# Nanobody Recognition of a *Streptomyces* Carrier Domain-Containing Protein

The target was a carrier domain-containing protein from *Streptomyces*, possibly one domain of a longer chain: MTSSTTTSTQTIEAEIRSCLTERFGVDSSSLESGVTFEGLELDSLALVELSDVLQESIGVTIADDDLNAEQTIGEAAALLLAKVHETEPTEQRS

The binder was a nanobody of 119 residues, which began as: QVQLVESGGGLVQAGGSLRLSCAASGSISSYSIIGWYRQAPGKQRELVAAILISGAAVYADSVKGRFTISRDNAKNTVYLQMNSLKPGDTAVYYCNLKRVTDDGTESYWGQGTQVTVSS

All structures and binding effects described here were computed; none was measured in the laboratory. Residues in both chains are numbered sequentially along the sequences shown, so the nanobody numbers do not follow an antibody numbering scheme.

## The Site and the Starting Contacts

The modelled site combined helical and loop surfaces of the target. Ser8, Thr11 and Glu15 lay on one helix, Gln55, Ser57 and Ile58 on a second, and Val84 and His85 on a third. Between and beyond them ran two loops, one containing Gly59, Val60 and Thr61, the other Glu86 and Thr87.

All three CDRs of the nanobody took part. In CDR1, Ser32 hydrogen-bonded to the backbone of target Gly59, and Ile33 lay against Gly59 and Val84. In CDR2, Leu52 met Val84, Ile53 covered Ser57 and Ile58, Ser54 hydrogen-bonded to Glu15, and Val58 rested on Ser8 and Thr11, while the backbone of Tyr59 bonded to Ser8. In CDR3, Lys98 reached the backbone of Glu86, Val100 sat over Gln55, Gly59 and Val60, and Thr105 bonded to Thr61. Framework residues Tyr37, Leu47 and Trp109 covered His85 and Thr87, with Tyr37 also bonding to the backbone of Val84.

Each mutant below was compared with the incumbent, meaning the best design up to that point. A mutation was carried forward only if its mutant was predicted to bind better.

## CDR3 at the Glu86–Pro89 Loop, and Leu52 in CDR2

The first mutant carried S107Y, in CDR3. Ser107 had only grazed the target's Glu88. The mutation was predicted to be beneficial, and the mutant became the incumbent. Tyr107 lay against Thr87, Glu88 and Pro89, probably because its larger side chain offered this loop more surface than serine could.

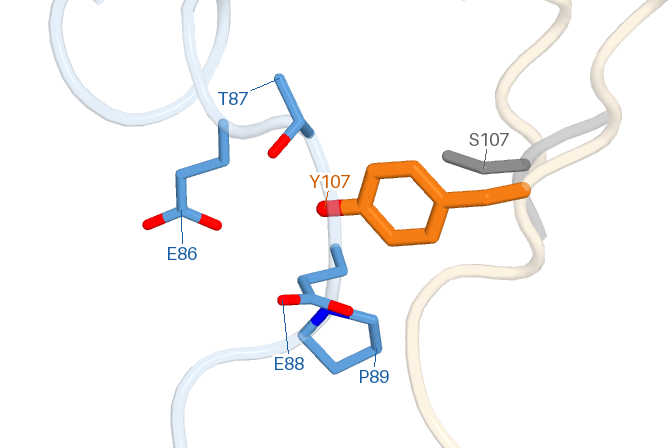
Close-up of S107Y, with the old side chain in gray, the new one in orange and target residues Glu86, Thr87, Glu88 and Pro89 in blue. Here and below, any dashes link polar atoms that lie close in one sampled model; some don't hold up in repeat predictions, and the text doesn't count them.

The next mutation was L52P, in CDR2. Leu52 had been in contact with Ile58 and Val84 of the target. The mutant was predicted to bind far worse, and the incumbent stood. No reliable pose was obtained, so the new contacts are unknown. A plausible reason is that proline's short, rigid ring could not replace leucine's longer, flexible hydrocarbon chain.

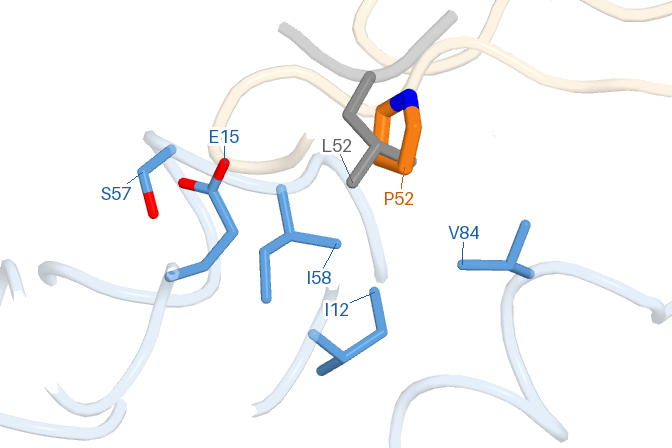
Close-up of L52P, laid onto the earlier design's pose, with target residues Ile12, Glu15, Ser57, Ile58 and Val84.

Position 107 was then changed by Y107V, replacing the tyrosine that covered Thr87, Glu88 and Pro89. This was predicted to be neutral, and the incumbent was kept. Val107 touched only Pro89, but Lys98 gained a bond to the backbone of Val84, and a backbone bond formed between the binder's Thr105 and the target's Thr90. These gains may have offset the lost aromatic contact.

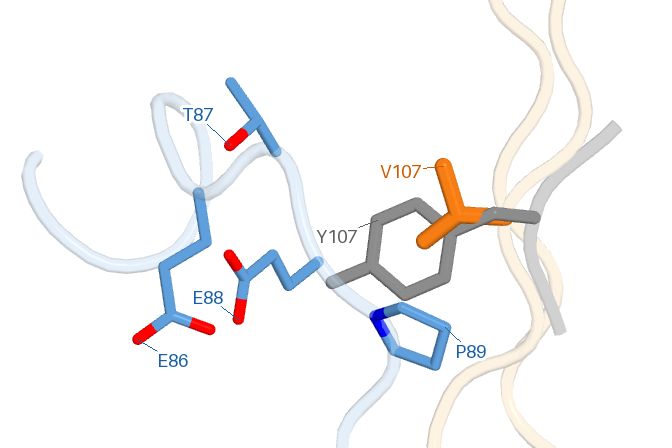
Close-up of Y107V beside target residues Glu86, Thr87, Glu88 and Pro89.

Another mutant combined L52V with Y107Q. In the incumbent, Leu52 met Ile58 and Val84, while Tyr107 covered Thr87, Glu88 and Pro89. Together the mutations were predicted to diminish binding strongly, and neither was retained. The modelled pose was not trustworthy, and the pair cannot show which mutation did the harm.

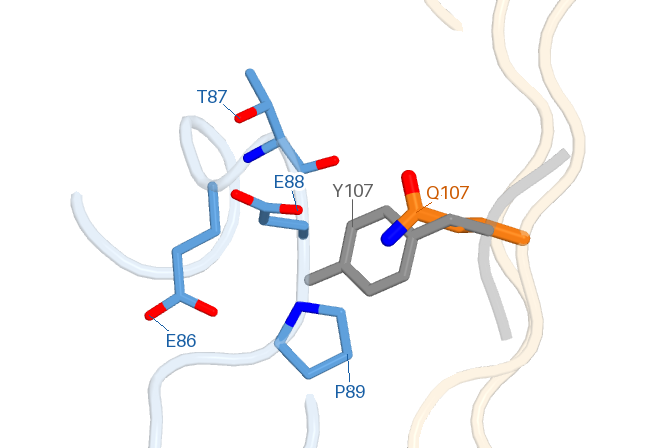
Close-up of Y107Q, laid onto the earlier design's pose, with target residues Glu86, Thr87, Glu88 and Pro89.

L52G and Y107L were also tried together, altering the same two contact patches. This mutant, too, was predicted to bind far worse than the incumbent, which remained in place. Its pose was too uncertain to interpret. Glycine removes leucine's whole hydrophobic side chain, a likely contributor, but the effect of Y107L was not isolated.

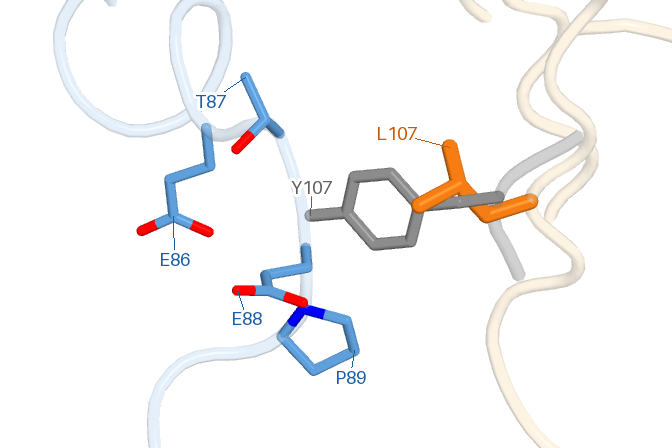
Close-up of Y107L, laid onto the earlier design's pose, with target residues Glu86, Thr87, Glu88 and Pro89.

A third pair, K98N and Y107M, lay wholly within CDR3. Lys98 had hydrogen-bonded to the backbone of target Glu86, and Tyr107 had covered Thr87, Glu88 and Pro89. The combination was predicted to be strongly deleterious and was dropped. Without a dependable pose, its contacts could not be assigned. Asparagine is shorter than lysine and uncharged, so it may have failed to reach the acidic loop, though Y107M could also have contributed.

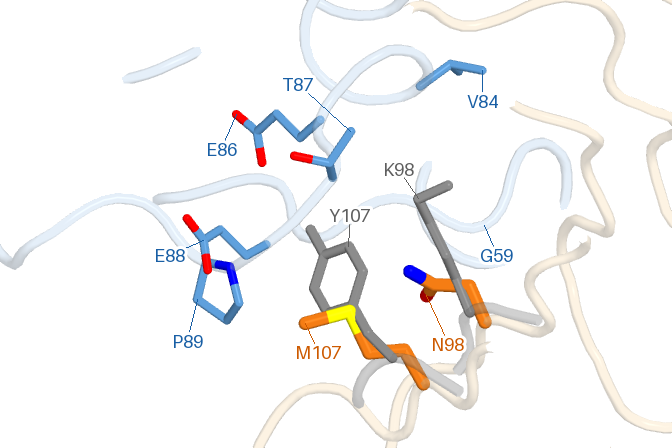
Close-up of K98N and Y107M, laid onto the earlier design's pose, with target residues Gly59, Val84, Glu86, Thr87, Glu88 and Pro89.

## CDR1 and CDR3 along the Target's Loops

In CDR1, S32V replaced a serine that lay against the target's Gly59. The mutation was predicted to be neutral, and the incumbent was unchanged. Val32 kept no lasting contact with the target, while the binder's Ile53 gained one with Glu56. The serine's hydroxyl therefore seemed dispensable in this setting.

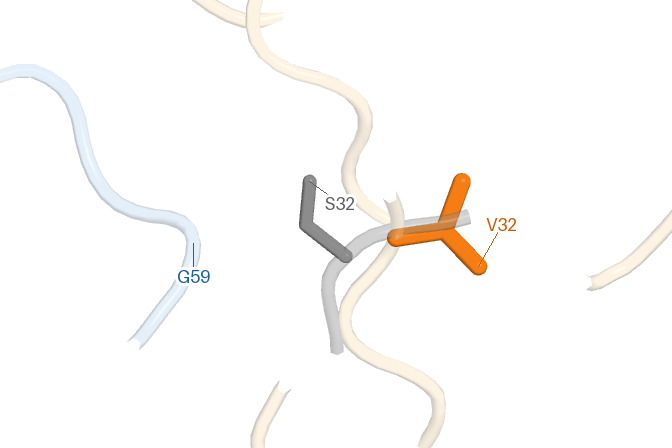
Close-up of S32V beside target residue Gly59.

Y107N again changed the CDR3 residue resting on Thr87, Glu88 and Pro89. Predicted binding stayed about the same, so tyrosine was kept. Asn107 made only slight contact with Glu86 and Glu88, and Tyr37 lost its bond to the backbone of Glu86. Those losses would suggest weaker binding, so the contacts do not explain the result.

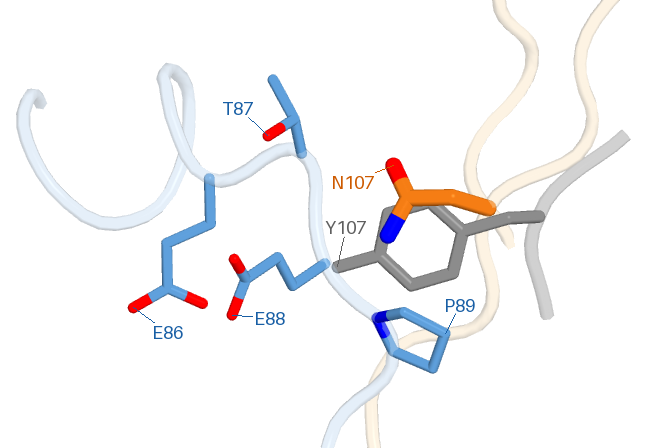
Close-up of Y107N beside target residues Glu86, Thr87, Glu88 and Pro89.

G104S, also in CDR3, altered a glycine that made only slight contact with target Thr61. It was predicted to be neutral and was not carried forward. The backbone of Ser104 formed a hydrogen bond to Thr61, but this brought no predicted gain. The added side chain was evidently tolerated.

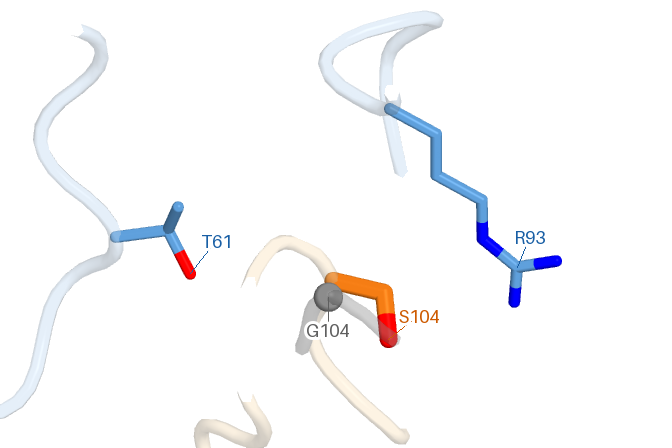
Close-up of G104S beside target residues Thr61 and Arg93.

## CDR2 along the Target's Helices

S54T changed a CDR2 serine whose side chain bonded to target Glu15 and whose backbone bonded to that of Ser57. The mutant was predicted to bind worse, leaving the incumbent in place. Thr54 kept the bond to Glu15 and lay against it, but the backbone bond with Ser57 was gone. Its loss may account for the decline.

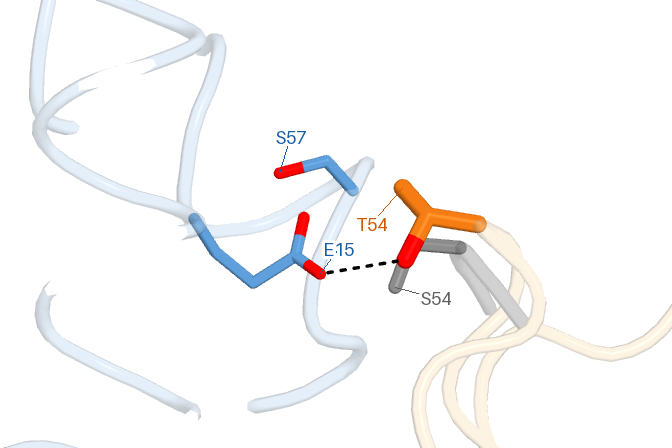
Close-up of S54T beside target residues Glu15 and Ser57.

V58D replaced the CDR2 valine that rested on Ser8 and Thr11. It was predicted to diminish binding severely and was rejected. The pose was unreliable, leaving the new contacts undefined. A likely reason is that aspartate put a negative charge where valine had supplied a nonpolar surface.

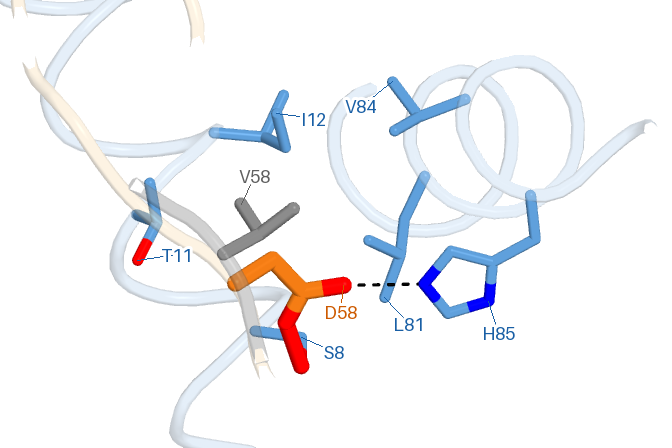
Close-up of V58D beside target residues Ser8, Thr11, Ile12, Leu81, Val84 and His85.

A56K replaced a small CDR2 residue that lightly brushed Thr11 and Glu15. The mutant was predicted to bind far worse, and alanine was retained. No credible pose emerged. Lysine's charge might have been expected to suit Glu15, so its much greater length and bulk are the likelier problem.

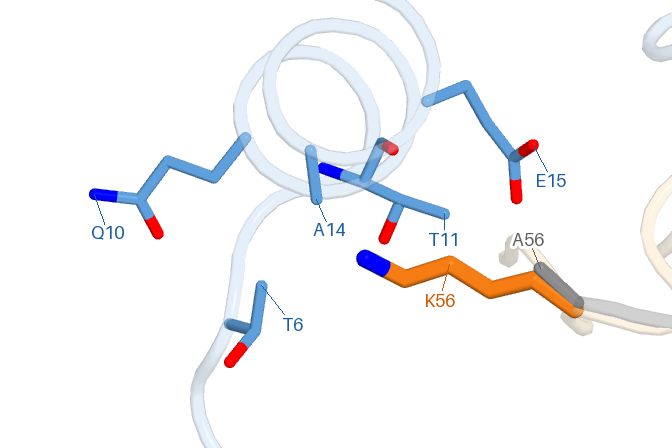
Close-up of A56K, laid onto the earlier design's pose, with target residues Thr6, Gln10, Thr11, Ala14 and Glu15.

Y59L, in CDR2, was paired with Y107D, in CDR3. Tyr59 had bonded to target Ser8 through its backbone, while Tyr107 had covered Thr87, Glu88 and Pro89. The pair was predicted to be deleterious, and neither mutation was kept. Leu59 retained the backbone bond. Asp107 bonded to the backbone of Glu88 but also sat near that residue's like charge, and Tyr37 lost its bond to the backbone of Glu86. Charge repulsion may have contributed, though the effect of Y59L was not separated.

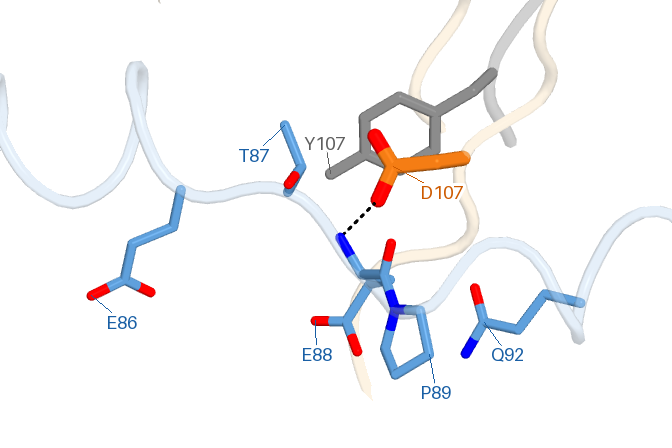
Close-up of Y107D beside target residues Glu86, Thr87, Glu88, Pro89 and Gln92.

I53A shortened the CDR2 side chain that covered target Ser57 and Ile58. The mutation was predicted to boost binding greatly, and Ala53 entered the new incumbent. It still touched Ser57, and its backbone now bonded with that of Ile58. Elsewhere, Tyr37 gained contact with His85, and Lys98 bonded to the backbone of Val84. The smaller side chain may have let the two surfaces settle closer together.

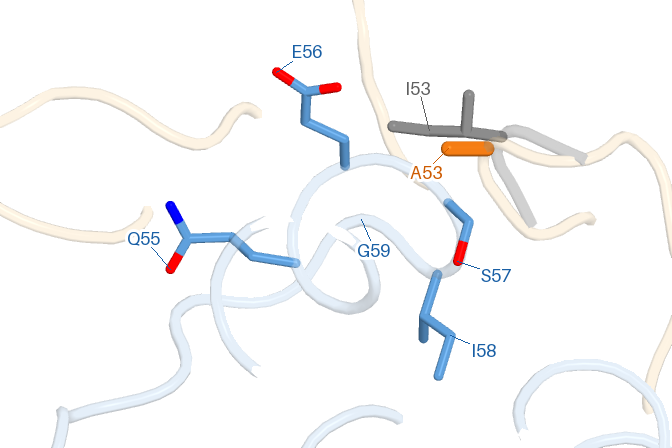
Close-up of I53A beside target residues Gln55, Glu56, Ser57, Ile58 and Gly59.

With Ala53 in place, S54W was tested at the neighboring position, where serine bonded to Glu15 and, through its backbone, to Ser57. This mutant was predicted to bind far worse, and Ser54 stayed. Trp54 spread over Thr11, Ile12, Glu15 and Ile58, and Arg45, Leu52 and Ala53 each gained a contact. However, the Ser57 backbone bond was absent, Tyr37 lost its contacts with His85, and Leu52 moved off Ile58. Tryptophan's bulk probably disturbed the surrounding fit.

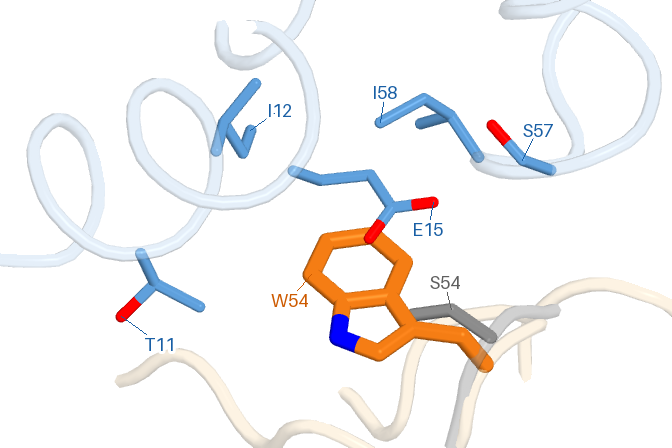
Close-up of S54W beside target residues Thr11, Ile12, Glu15, Ser57 and Ile58.

V58Q was combined with D103L. Val58 lay against Ser8 and Thr11, whereas Asp103, in CDR3, had no stable target contact. Together they were predicted to be strongly deleterious, and the incumbent was retained. The pose could not be trusted. Glutamine's polarity may have suited the valine's place poorly, but D103L clouds the attribution.

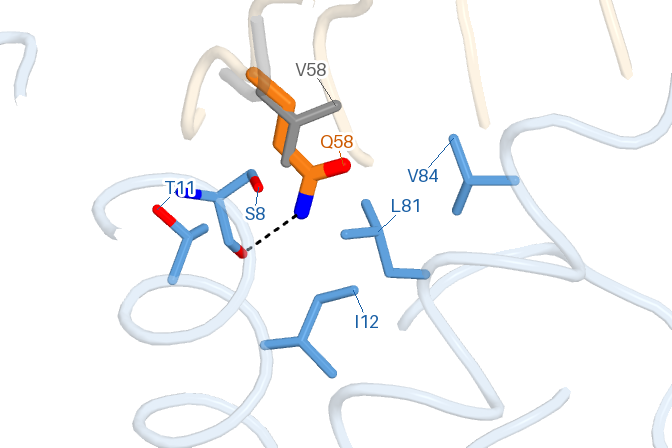
Close-up of V58Q beside target residues Ser8, Thr11, Ile12, Leu81 and Val84.

S54Y was introduced together with A57L, both in CDR2. Ser54 had the bonds to Glu15 and Ser57 already described, and Ala57 only skimmed Thr11. The mutant was predicted to bind better and became the incumbent with both mutations. Tyr54 bonded to the backbone of Thr11, lay against Glu15, Ser57 and Ile58, and preserved the backbone bond with Ser57. Leu57 still made only slight contact with Thr11. Tyrosine's combination of aromatic ring and polar hydroxyl may have helped, but the two mutations were never separated.

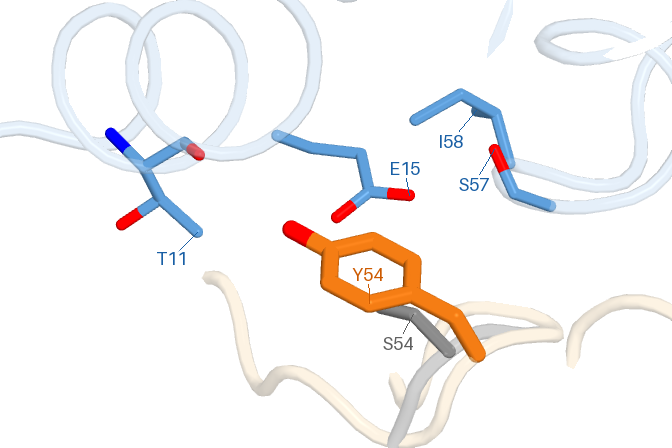
Close-up of S54Y beside target residues Thr11, Glu15, Ser57 and Ile58.

## CDR1 and CDR2 around Val84

I33L, in CDR1, was joined by L52I, in CDR2. Ile33 had contacted Ile58, Gly59 and Val84, and Leu52 had contacted Ile58 and Val84. The double mutant was predicted to bind far worse and was set aside. Leu33 kept only Val84, and Ile52 only Ile58. Ser32 shifted its bond from the backbone of Gly59 to that of Glu56, and Tyr37 lost its bond to the backbone of Glu86. Since hydrophobicity was largely preserved, side-chain shape probably mattered, though the share of each mutation is unknown.

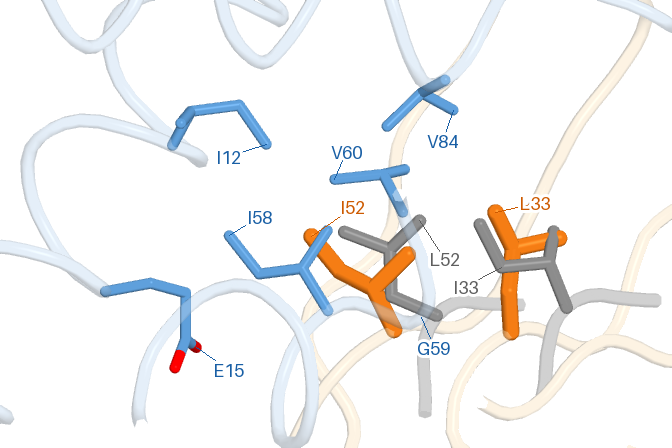
Close-up of I33L and L52I beside target residues Ile12, Glu15, Ile58, Gly59, Val60 and Val84.

A50I enlarged a CDR2 alanine that made slight contact with target Val84. It was predicted to be strongly deleterious, so alanine remained. Ile50 did gain fuller contact with Val84, and Tyr31 newly engaged Glu56. In exchange, Ser32 lost its contacts with Gly59, and Tyr37 its bond to the backbone of Glu86. The added bulk probably pushed neighboring contacts out of place.

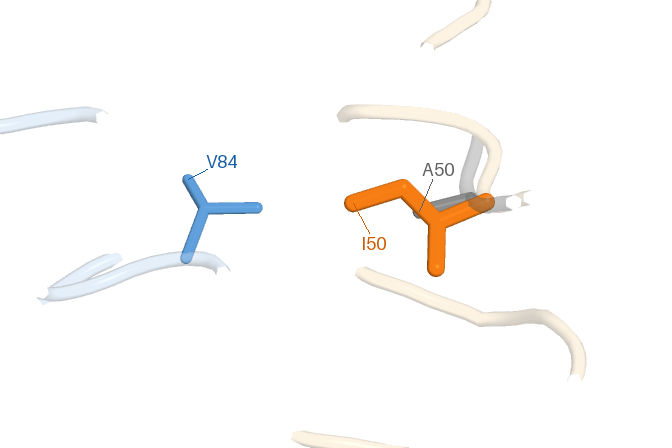
Close-up of A50I beside target residue Val84.

## The Final Design

The overall best design carried S107Y, I53A, S54Y and A57L, and was predicted to bind far better than the starting nanobody: QVQLVESGGGLVQAGGSLRLSCAASGSISSYSIIGWYRQAPGKQRELVAAILAYGALVYADSVKGRFTISRDNAKNTVYLQMNSLKPGDTAVYYCNLKRVTDDGTEYYWGQGTQVTVSS

Its interface was modelled with confidence. Tyr37 bonded to the backbone of target Val84, His85 and Glu86, Tyr107 bonded to Glu86 while covering the loop through Pro89, and framework residue Lys64 reached the backbone of Thr6.

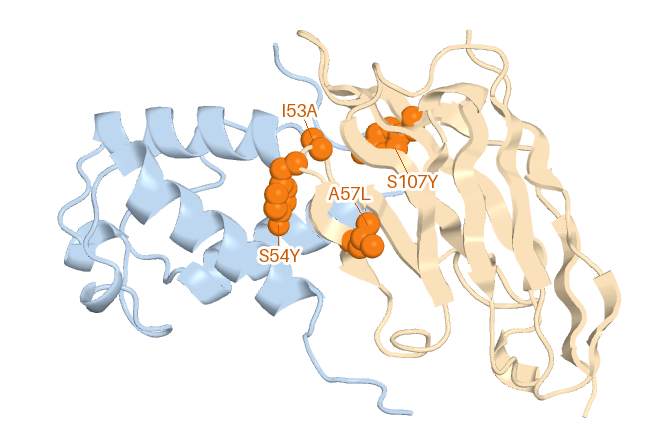
The whole final complex, with the target in pale blue, the binder in pale orange and the side chains that differ from the start shown as orange spheres.

## What This Target Wants from a Binder

The predictions favored a compact, nonpolar center. Leucine at position 52 was the best residue found beside Ile58 and Val84: proline alone was strongly unfavorable, and valine, glycine and isoleucine appeared only in poor combinations. Ile33 shared this patch, but its replacement was tested only alongside L52I. Nearby, the predictions favored small residues at positions 50, 53 and 56, where alanine outperformed isoleucine, isoleucine and lysine, respectively.

Valine suited position 58, against Ser8 and Thr11. Aspartate there was predicted to be strongly harmful, and glutamine fared badly in a pair. At position 54, tyrosine was favored together with Leu57, whereas threonine and tryptophan were each unfavorable alone. Only the tyrosine mutant preserved the backbone bond with Ser57, so aromatic size by itself was not enough.

Along Glu86–Pro89, position 107 was more permissive. Tyrosine improved on serine, yet valine and asparagine were predicted to match it. An acidic side chain is best avoided beside these glutamates, although aspartate was tested only with Y59L. Lys98 is worth keeping for its bonds to the loop and Val84 backbones, with the caution that its replacement was never tested alone. Position 32 tolerated valine, and position 104 tolerated serine.

Tyr37, Val100, Thr105 and Trp109 also carried modelled contacts but were never mutated, so their importance remains an inference. Overall, the predictions favor keeping the nonpolar center tightly fitted, placing tyrosines toward its edges, and avoiding added bulk or negative charge where the surfaces meet closely.